Designing a nanobody against a short chain dehydrogenase

This site poses a problem of mixed chemistry. The target, a short chain dehydrogenase from Bacillales, presents helices studded with acidic, basic and aromatic side chains, next to a strand with leucines and an accessible backbone. A binder has to cover the greasy parts without stranding the charges among them.

Target sequence: MDKTVVITGSNSGIGKAAAFRFAEEGYRVVMACRNLEKSKTVQQEIIKATNHPQIDLLALDISSFESIHRFHSYVNEAYPKIDILTIMQPF

Starting nanobody: QVQLQESGGGLVQPGGSLRLSCAASGDLSGFVNVGWYRQAPGHQRELVAVKSSRGTAGYTESVKGRFTISRDNARKMVYLQMNSLKPEDTAVYYCNADYPPRRYGVIEPDDYWGQGTQVTVSS

This is the structural model for those sequences.
Amino acid sequence: MDKTVVITGSNSGIGKAAAFRFAEEGYRVVMACRNLEKSKTVQQEIIKATNHPQIDLLALDISSFESIHRFHSYVNEAYPKIDILTIMQPF
Amino acid sequence: QVQLQESGGGLVQPGGSLRLSCAASGDLSGFVNVGWYRQAPGHQRELVAVKSSRGTAGYTESVKGRFTISRDNARKMVYLQMNSLKPEDTAVYYCNADYPPRRYGVIEPDDYWGQGTQVTVSS
Repeated sequence: MDKTVVITGSNSGIGKAAAFRFAEEGYRVVMACRNLEKSKTVQQEIIKATNHPQIDLLALDISSFESIHRFHSYVNEAYPKIDILTIMQPF
Repeated sequence: QVQLQESGGGLVQPGGSLRLSCAASGDLSGFVNVGWYRQAPGHQRELVAVKSSRGTAGYTESVKGRFTISRDNARKMVYLQMNSLKPEDTAVYYCNADYPPRRYGVIEPDDYWGQGTQVTVSS
């Protein structure tokens, strides 16, 4: 019933476009991004443009074991299932 | 308001062992992560070891195989067993617990810190 997608690198480029697309299709979108400040702006842009408030934001820096561990633990606490995981390589 | 208090630091020779303890003033079972950080003079505080509420442990590369984090929720304790200590392990060690808001939107860390305990490794 409820569908959830996690998209890494979703504050720009192909990842941002994917986040918009999944939001338009009614998914709960989890933006997994390195820079939360920049990503908050994109999150609000998607919400506003799609009128879809289910856009969540989590920090993820794939070069940091601390960040990877926190991300993994937060996702496990917050989302009972993830339907799609889209991994975008950082530029 | 959970308070964290470290103990067990001290002076130890290279190759030695220490066990750090962290006593929490409240229930640890609600925290998503507990962990240990360290800060050497002139360096930024760095994560050393972390353990999730689900039991997953992570370690910074320089301590893997030498340090072990454990968690005793019944006693409200977090431990760090430090073996094969090296001079570069010398630092103030801080206990950390992480209790992020349990709501959708932006999920950010909500960290609680102890006061620190000094570990010095020298001959």

All structures and binding outcomes here come from computer prediction, not from measurement. Residues are numbered sequentially along each chain, with no antibody numbering scheme.

At the start, the nanobody's CDR1 and CDR2 loops and part of its framework face the target helix running from Phe65 to Ala78. CDR3 touches that helix too, then follows the strand around the target's Leu57 toward Lys40. In each round, a script changes the incumbent, the best design so far.

1. What do Y104D and E108D do together in CDR3? Result: predicted binding is sharply reduced, and no reliable pose emerges. The binder's Tyr104 rests against the target's Arg28 and Asp56, while Glu108 touches Leu36 and forms a salt bridge with Lys40. Aspartate might be repelled by Asp56 at the first position or fall short of Lys40 at the second, but this round cannot separate the two.

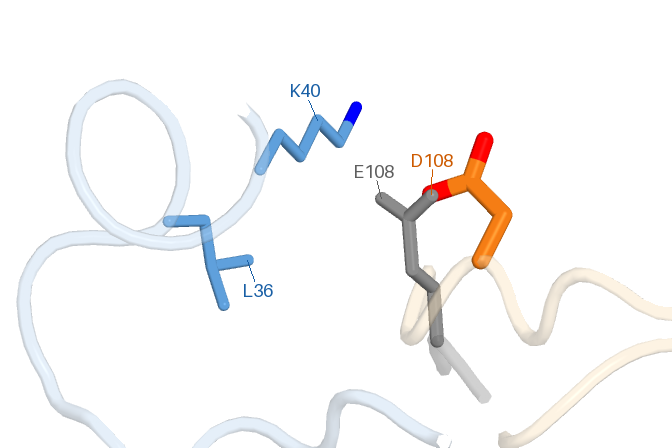
E108D near the target's Leu36 and Lys40, with the old side chain in gray, the new one in orange and target residues in blue. The close-ups each come from a single predicted structure, whose polar contacts are dashed; the text goes by what most predictions agree on, which may be fewer bonds.

2. How does the design respond to Y99R and D111L, also in CDR3? Result: predicted binding is improved, and this becomes the incumbent. Position 99 has no stable target contact before or after. Leu111 only grazes the target's Arg70, where Asp111 made a salt bridge, and the binder's Asn33 loses its hydrogen bond to His69. These contacts do not explain the gain, and neither change can be credited alone.

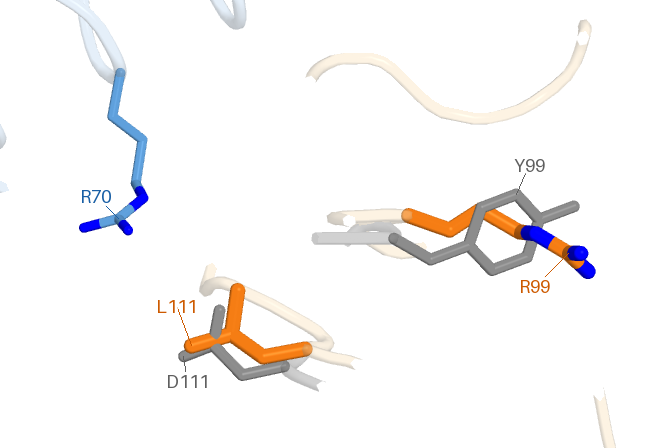
D111L and Y99R, shown with the target's Arg70.

3. What comes of T56I in CDR2? Result: predicted binding is essentially unchanged, so the incumbent stays. The binder's Thr56 skims the target's His69, and isoleucine extends that light touch to His72 and Asn76. It probably buries too little surface at this rim to matter.

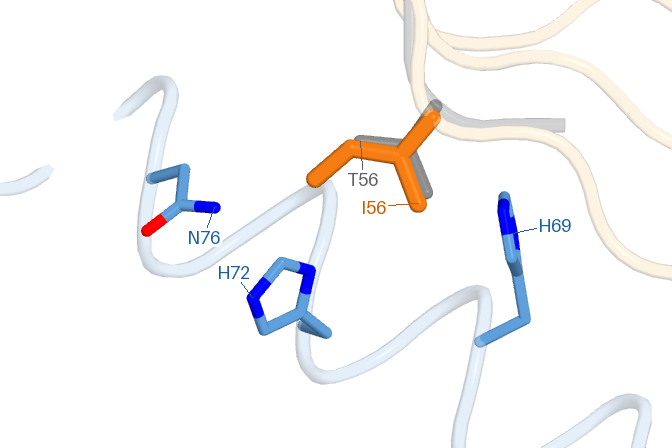
T56I beside the target's His69, His72 and Asn76.

4. What about E108D alone? Result: the predicted effect is strongly negative, with no dependable placement on the target. The binder's Glu108 pairs with the target's Lys40, and aspartate offers the same charge on a chain one carbon shorter, so reach appears to matter. This change could account for round 1 by itself, leaving the effect of Y104D unknown.

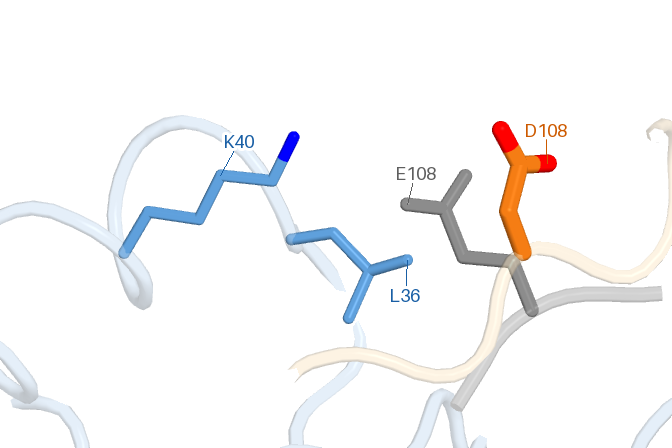
E108D with the target's Leu36 and Lys40.

5. How do S52I in CDR2 and V106Y in CDR3 fare? Result: the pair is far inferior by the score, and its pose is uncertain. The binder's Ser52 lies at the fringe of the target's His69 and Ser73, and Val106 nestles against Lys40 and Leu57. Both replacements are larger, so crowding is plausible at either place.

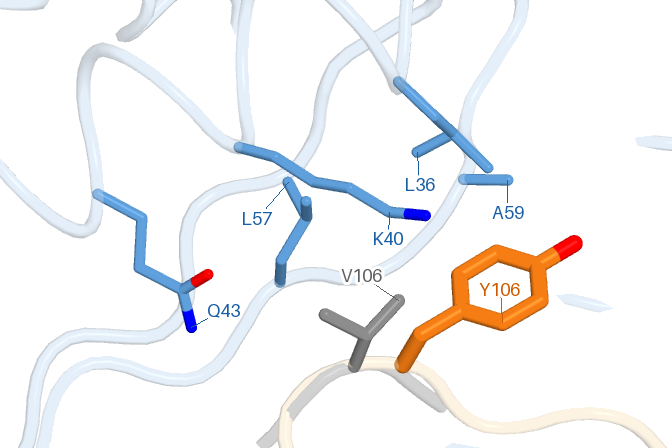
V106Y among the target's Leu36, Lys40, Gln43, Leu57 and Ala59.

6. What follows from V32M in CDR1? Result: predicted binding drops steeply, and the model cannot settle on a complex. The binder's Val32 sits against the target's Ser73, Tyr74 and Glu77. Methionine is also hydrophobic but longer and unbranched, which suggests that this spot selects for a compact shape.

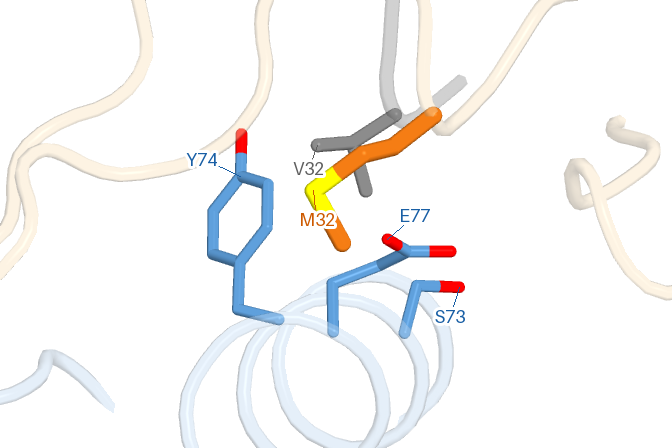
V32M facing the target's Ser73, Tyr74 and Glu77.

7. What does P101R do in CDR3? Result: predicted binding is greatly improved, and the change joins the incumbent. Neither residue holds a lasting target contact, but the neighbors shift. The binder's Arg102 swaps its salt bridge from the target's Glu77 to Asp56, coming near the like-charged Arg28. Tyr104 leaves Arg28 and Asp56, and Asn33 regains its hydrogen bond to His69. Removing a rigid proline may let the loop settle better, though the added charge could also contribute.

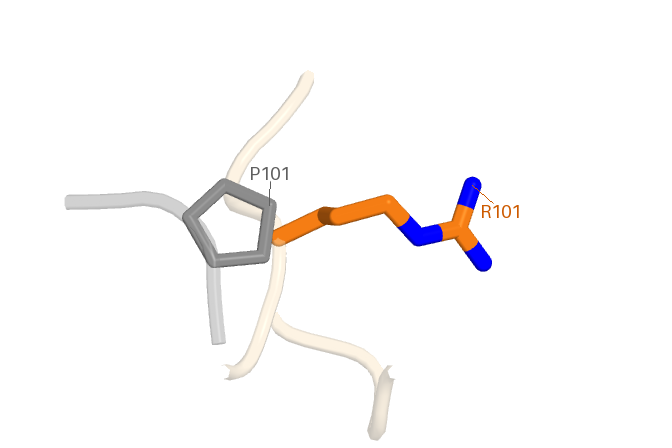
P101R, with no target residue close enough to be drawn.

8. Where do N33Y in CDR1 and I107L in CDR3 lead? Result: the predicted effect is negative and large. Leu107 keeps isoleucine's backbone bond to the target's Leu57 and its packing against Leu58 and Tyr74. Tyr33 replaces hydrogen bonds to His69 and Ser73 with packing on those residues and Arg70. The binder's Tyr37 gains a hydrogen bond to Arg70, but Val32, Arg54 and Pro109 lose contacts along the helix. The bulky tyrosine is the likelier cause, although it is not isolated.

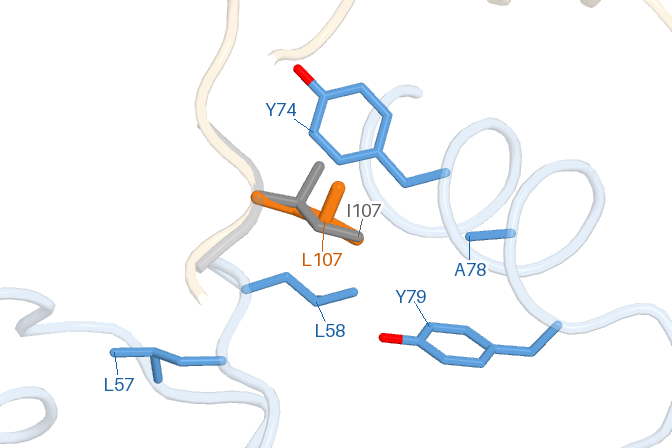
I107L with the target's Leu57, Leu58, Tyr74, Ala78 and Tyr79.

9. Does G58A in CDR2 make a difference? Result: predicted binding holds about level, and the incumbent remains. The binder's Gly58 brushes the target's Phe65 and His69, whereas alanine sets a methyl group against Phe65. There seems to be room for it, but little to gain.

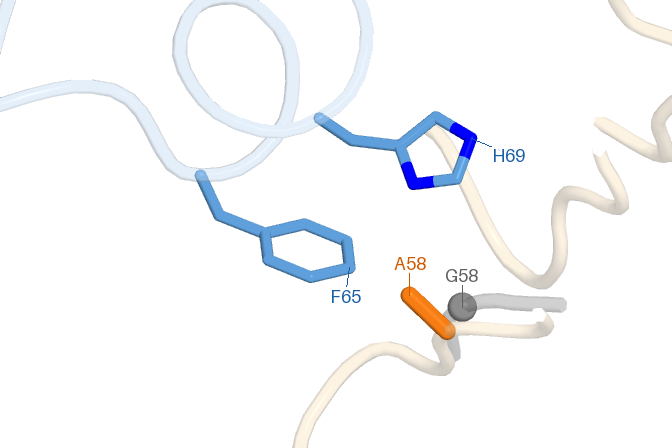
G58A next to the target's Phe65 and His69.

10. What is the effect of P100M in CDR3? Result: the predicted effect is neutral, and the change is not kept. Methionine preserves proline's contact with the target's Tyr74 and also reaches Glu77, while the binder's Tyr37 picks up a hydrogen bond to Arg70. Either nonpolar side chain apparently covers Tyr74 adequately.

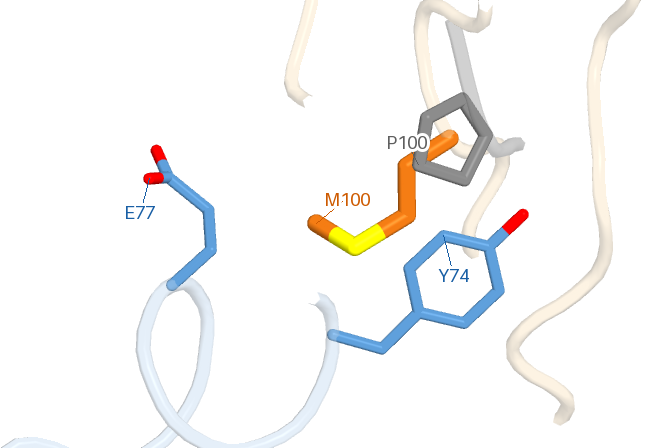
P100M with the target's Tyr74 and Glu77.

11. How does V106N in CDR3 compare? Result: predicted binding is greatly reduced. Asparagine still touches the target's Leu57 and adds a hydrogen bond to Gln43, but valine's packing against Lys40 disappears, as does the salt bridge from the binder's Glu108. Valine may hold the lysine's hydrocarbon stem in place for that bridge, a job poorly suited to a polar amide.

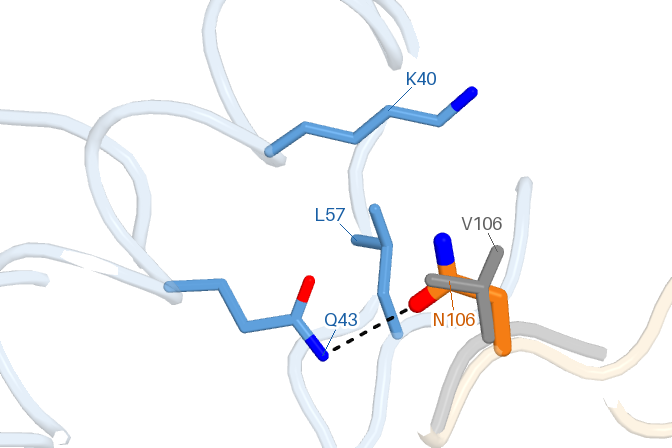
V106N among the target's Lys40, Gln43 and Leu57.

12. What happens with E108P in CDR3? Result: this design is far inferior by the score and has no trustworthy pose. Proline removes the charge that pairs with the target's Lys40, shortens the chain that lies against Leu36, and constrains the backbone. Together with round 4, this points to a need for both glutamate's length and its charge.

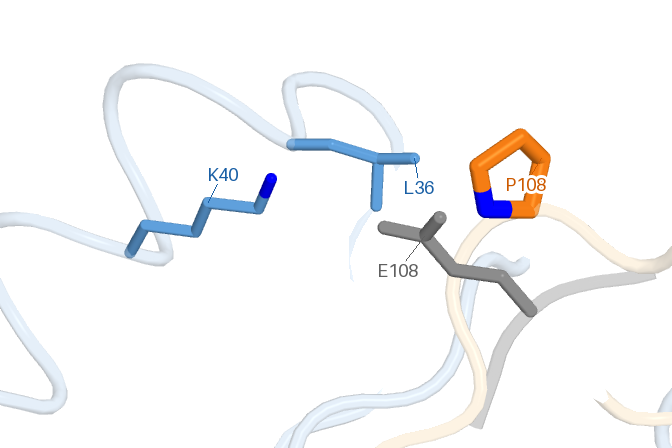
E108P near the target's Leu36 and Lys40.

13. What does T56E bring to CDR2? Result: predicted binding barely moves, so threonine stays. Glutamate trades a glancing contact with the target's His69 for a hydrogen bond to His72, while the binder's Asn33 loses its bond to His69. With isoleucine also neutral, this position looks permissive.

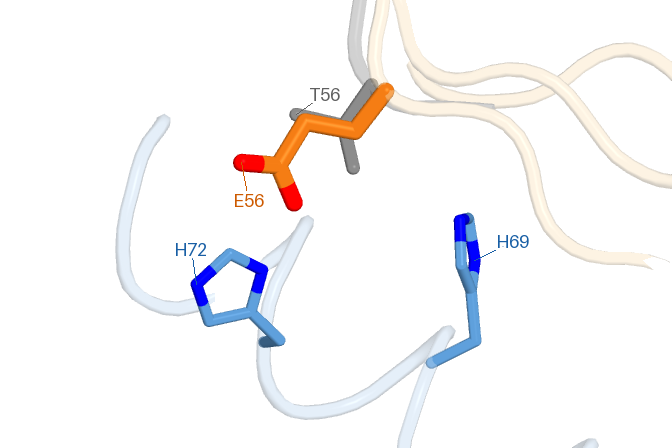
T56E beside the target's His69 and His72.

14. How does R102S play out in CDR3? Result: predicted binding is about unchanged, and the incumbent stands. Serine gives up the salt bridge to the target's Asp56 but also escapes the repulsion from Arg28, so the effects may cancel. The binder's Ser53 and Arg54 release Glu77 and Ile107 leaves Tyr74, while Arg99 gains a backbone hydrogen bond to that tyrosine. The Asp56 bridge is therefore unlikely to explain round 7 by itself.

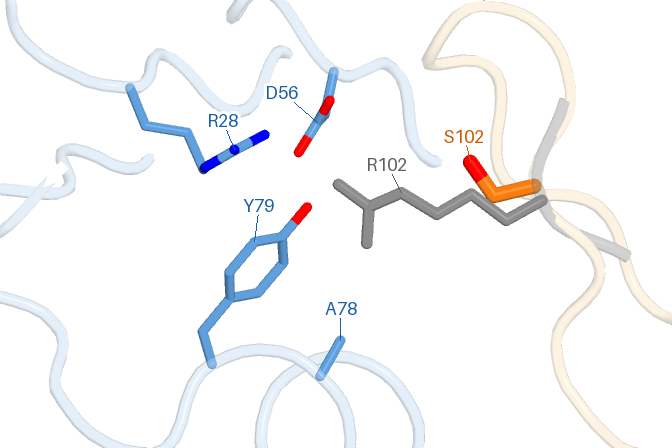
R102S with the target's Arg28, Asp56, Ala78 and Tyr79.

15. What does N33H do in CDR1? Result: predicted binding is reduced. Histidine keeps a hydrogen bond to the target's Ser73 and leans on Ser73 and Arg70, but lacks asparagine's bond to His69. That bond also vanishes in rounds 2 and 13 without an overall penalty, so the ring's bulk may be the better explanation, which would fit Tyr33 as well.

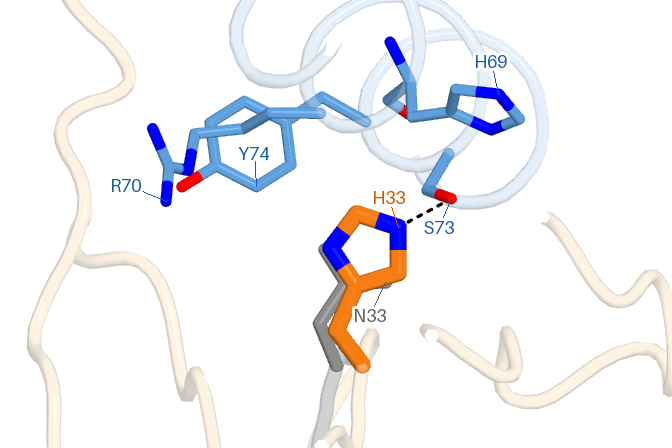
N33H facing the target's His69, Arg70, Ser73 and Tyr74.

16. What of G58E in CDR2 with G105D in CDR3? Result: the predicted effect is heavily negative, and no convincing pose is found. The binder's Gly58 lies at the edge of the target's Phe65 and His69, and Gly105 makes a backbone hydrogen bond with Leu57. Aspartate there could strain the loop or repel the target's Asp56, though Glu58 may share the blame.

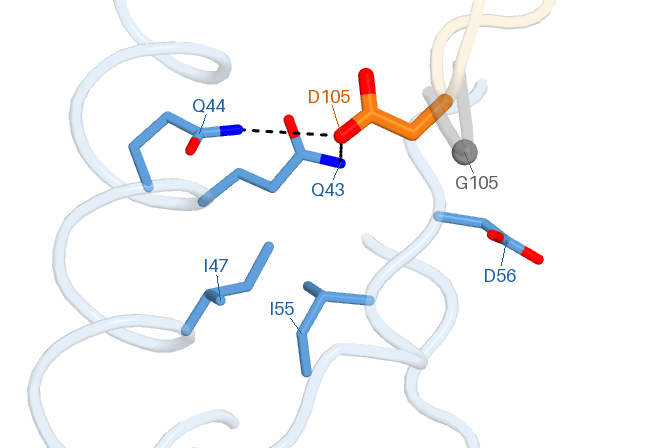
G105D near the target's Gln43, Gln44, Ile47, Ile55 and Asp56.

17. How do R54Y in CDR2 and G105H in CDR3 perform? Result: predicted binding falls a long way. Tyr54 exchanges arginine's salt bridge with the target's Glu77 for hydrogen bonds and packing at Asn76 and Glu77. His105 retains the backbone bond to Leu57 and adds contacts with Pro53, Ile55 and Asp56. Meanwhile, the binder's Ser53 loses Glu77, Tyr104 loses Gln43, and Val106 comes off Lys40. The new contacts may come at the cost of a displaced loop, but neither change is tested alone.

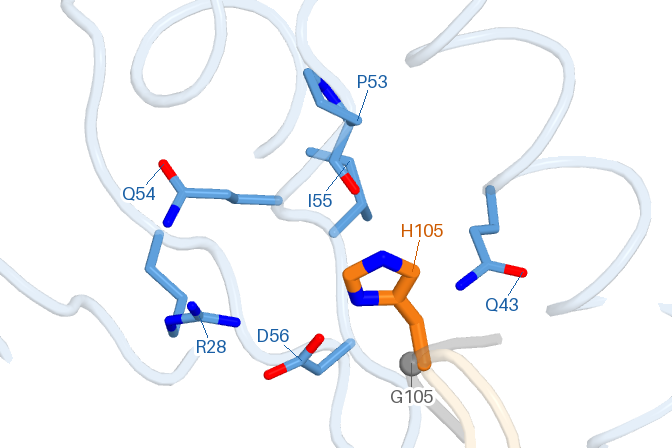
G105H with the target's Arg28, Gln43, Pro53, Gln54, Ile55 and Asp56.

18. What results from P109D in CDR3? Result: the predicted effect is negative. The binder's Pro109 lies against the target's Arg70 and Tyr74, whereas aspartate scarcely meets Arg70 and forms no salt bridge. Although the binder's Tyr37 gains a hydrogen bond to Arg70, Asp98 loses its bond to Tyr74, and Val32 and Arg54 lose contacts with Glu77. Proline's nonpolar ring seems to serve better here than an opposite charge.

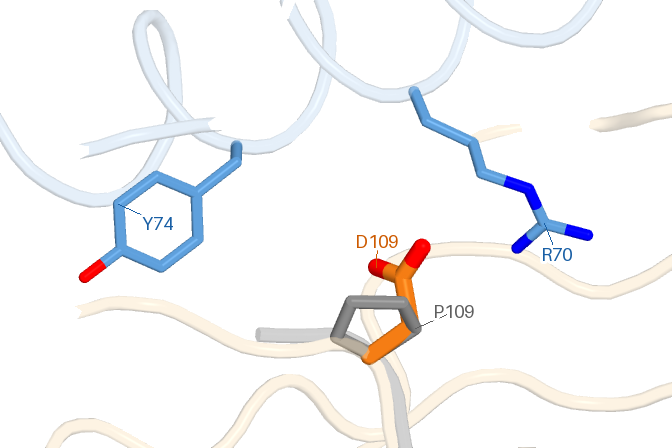
P109D beside the target's Arg70 and Tyr74.

19. How do I107Y and L111M work together in CDR3? Result: the pair is inferior by the score. Tyr107 keeps the backbone bond to the target's Leu57 and the contact with Leu58, but packs against Asp56 and Ala78 instead of Tyr74. The binder's Pro109 also loses Tyr74, and Met111 only skims Glu66 and Arg70. Uncovering Tyr74 may be the cost, though the two changes are not separated.

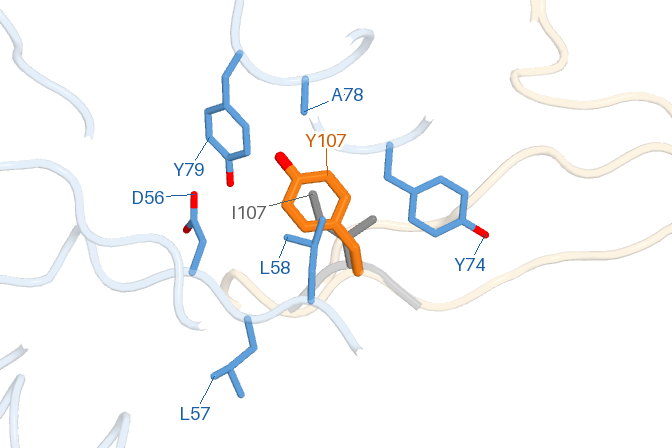
I107Y among the target's Asp56, Leu57, Leu58, Tyr74, Ala78 and Tyr79.

The best design is the incumbent from round 7, carrying Y99R, P101R and D111L. Its modelled interface is confident, and its predicted binding is far better than that of the start.

Final nanobody: QVQLQESGGGLVQPGGSLRLSCAASGDLSGFVNVGWYRQAPGHQRELVAVKSSRGTAGYTESVKGRFTISRDNARKMVYLQMNSLKPEDTAVYYCNADRPRRRYGVIEPDLYWGQGTQVTVSS

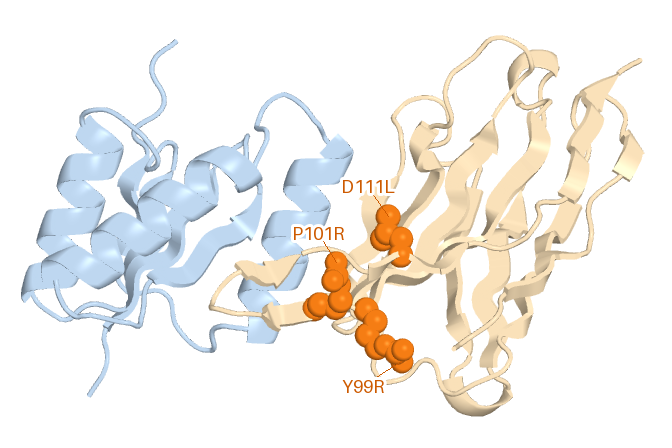
The whole final complex, with the target in pale blue, the binder in pale orange and the side chains that differ from the start as orange spheres.

What does this target want from a binder? Along its strand, the predictions favor a CDR3 whose Gly105 and Ile107 pair with the backbone of the target's Leu57. They favor a compact hydrophobe, Val106, against Lys40, and a full-length acid, Glu108, to meet that lysine's charge. The evidence for keeping Gly105 and Ile107 is weaker, since both are only replaced alongside other changes.

On the long helix, the predictions favor small, close-fitting side chains: Val32 against the target's Ser73, Tyr74 and Glu77, Asn33 bonding to His69 and Ser73, and Pro109 over Arg70 and Tyr74. The binder's Asp98 pairs with Arg70, and its Tyr37 and Leu47 meet the Phe65 and Glu66 end, though these residues are never varied.

Binder positions 56, 58, 100 and 102 tolerate the single changes tried, without predicted benefit. The gains come from Arg101 and from Arg99 with Leu111, which have little direct contact and may act through loop shape or charge. The predictions argue against extra bulk at 32 or 33, a polar amide at 106, aspartate or proline at 108, and aspartate at 109, and they give no reason to value a new contact that unsettles the existing ones.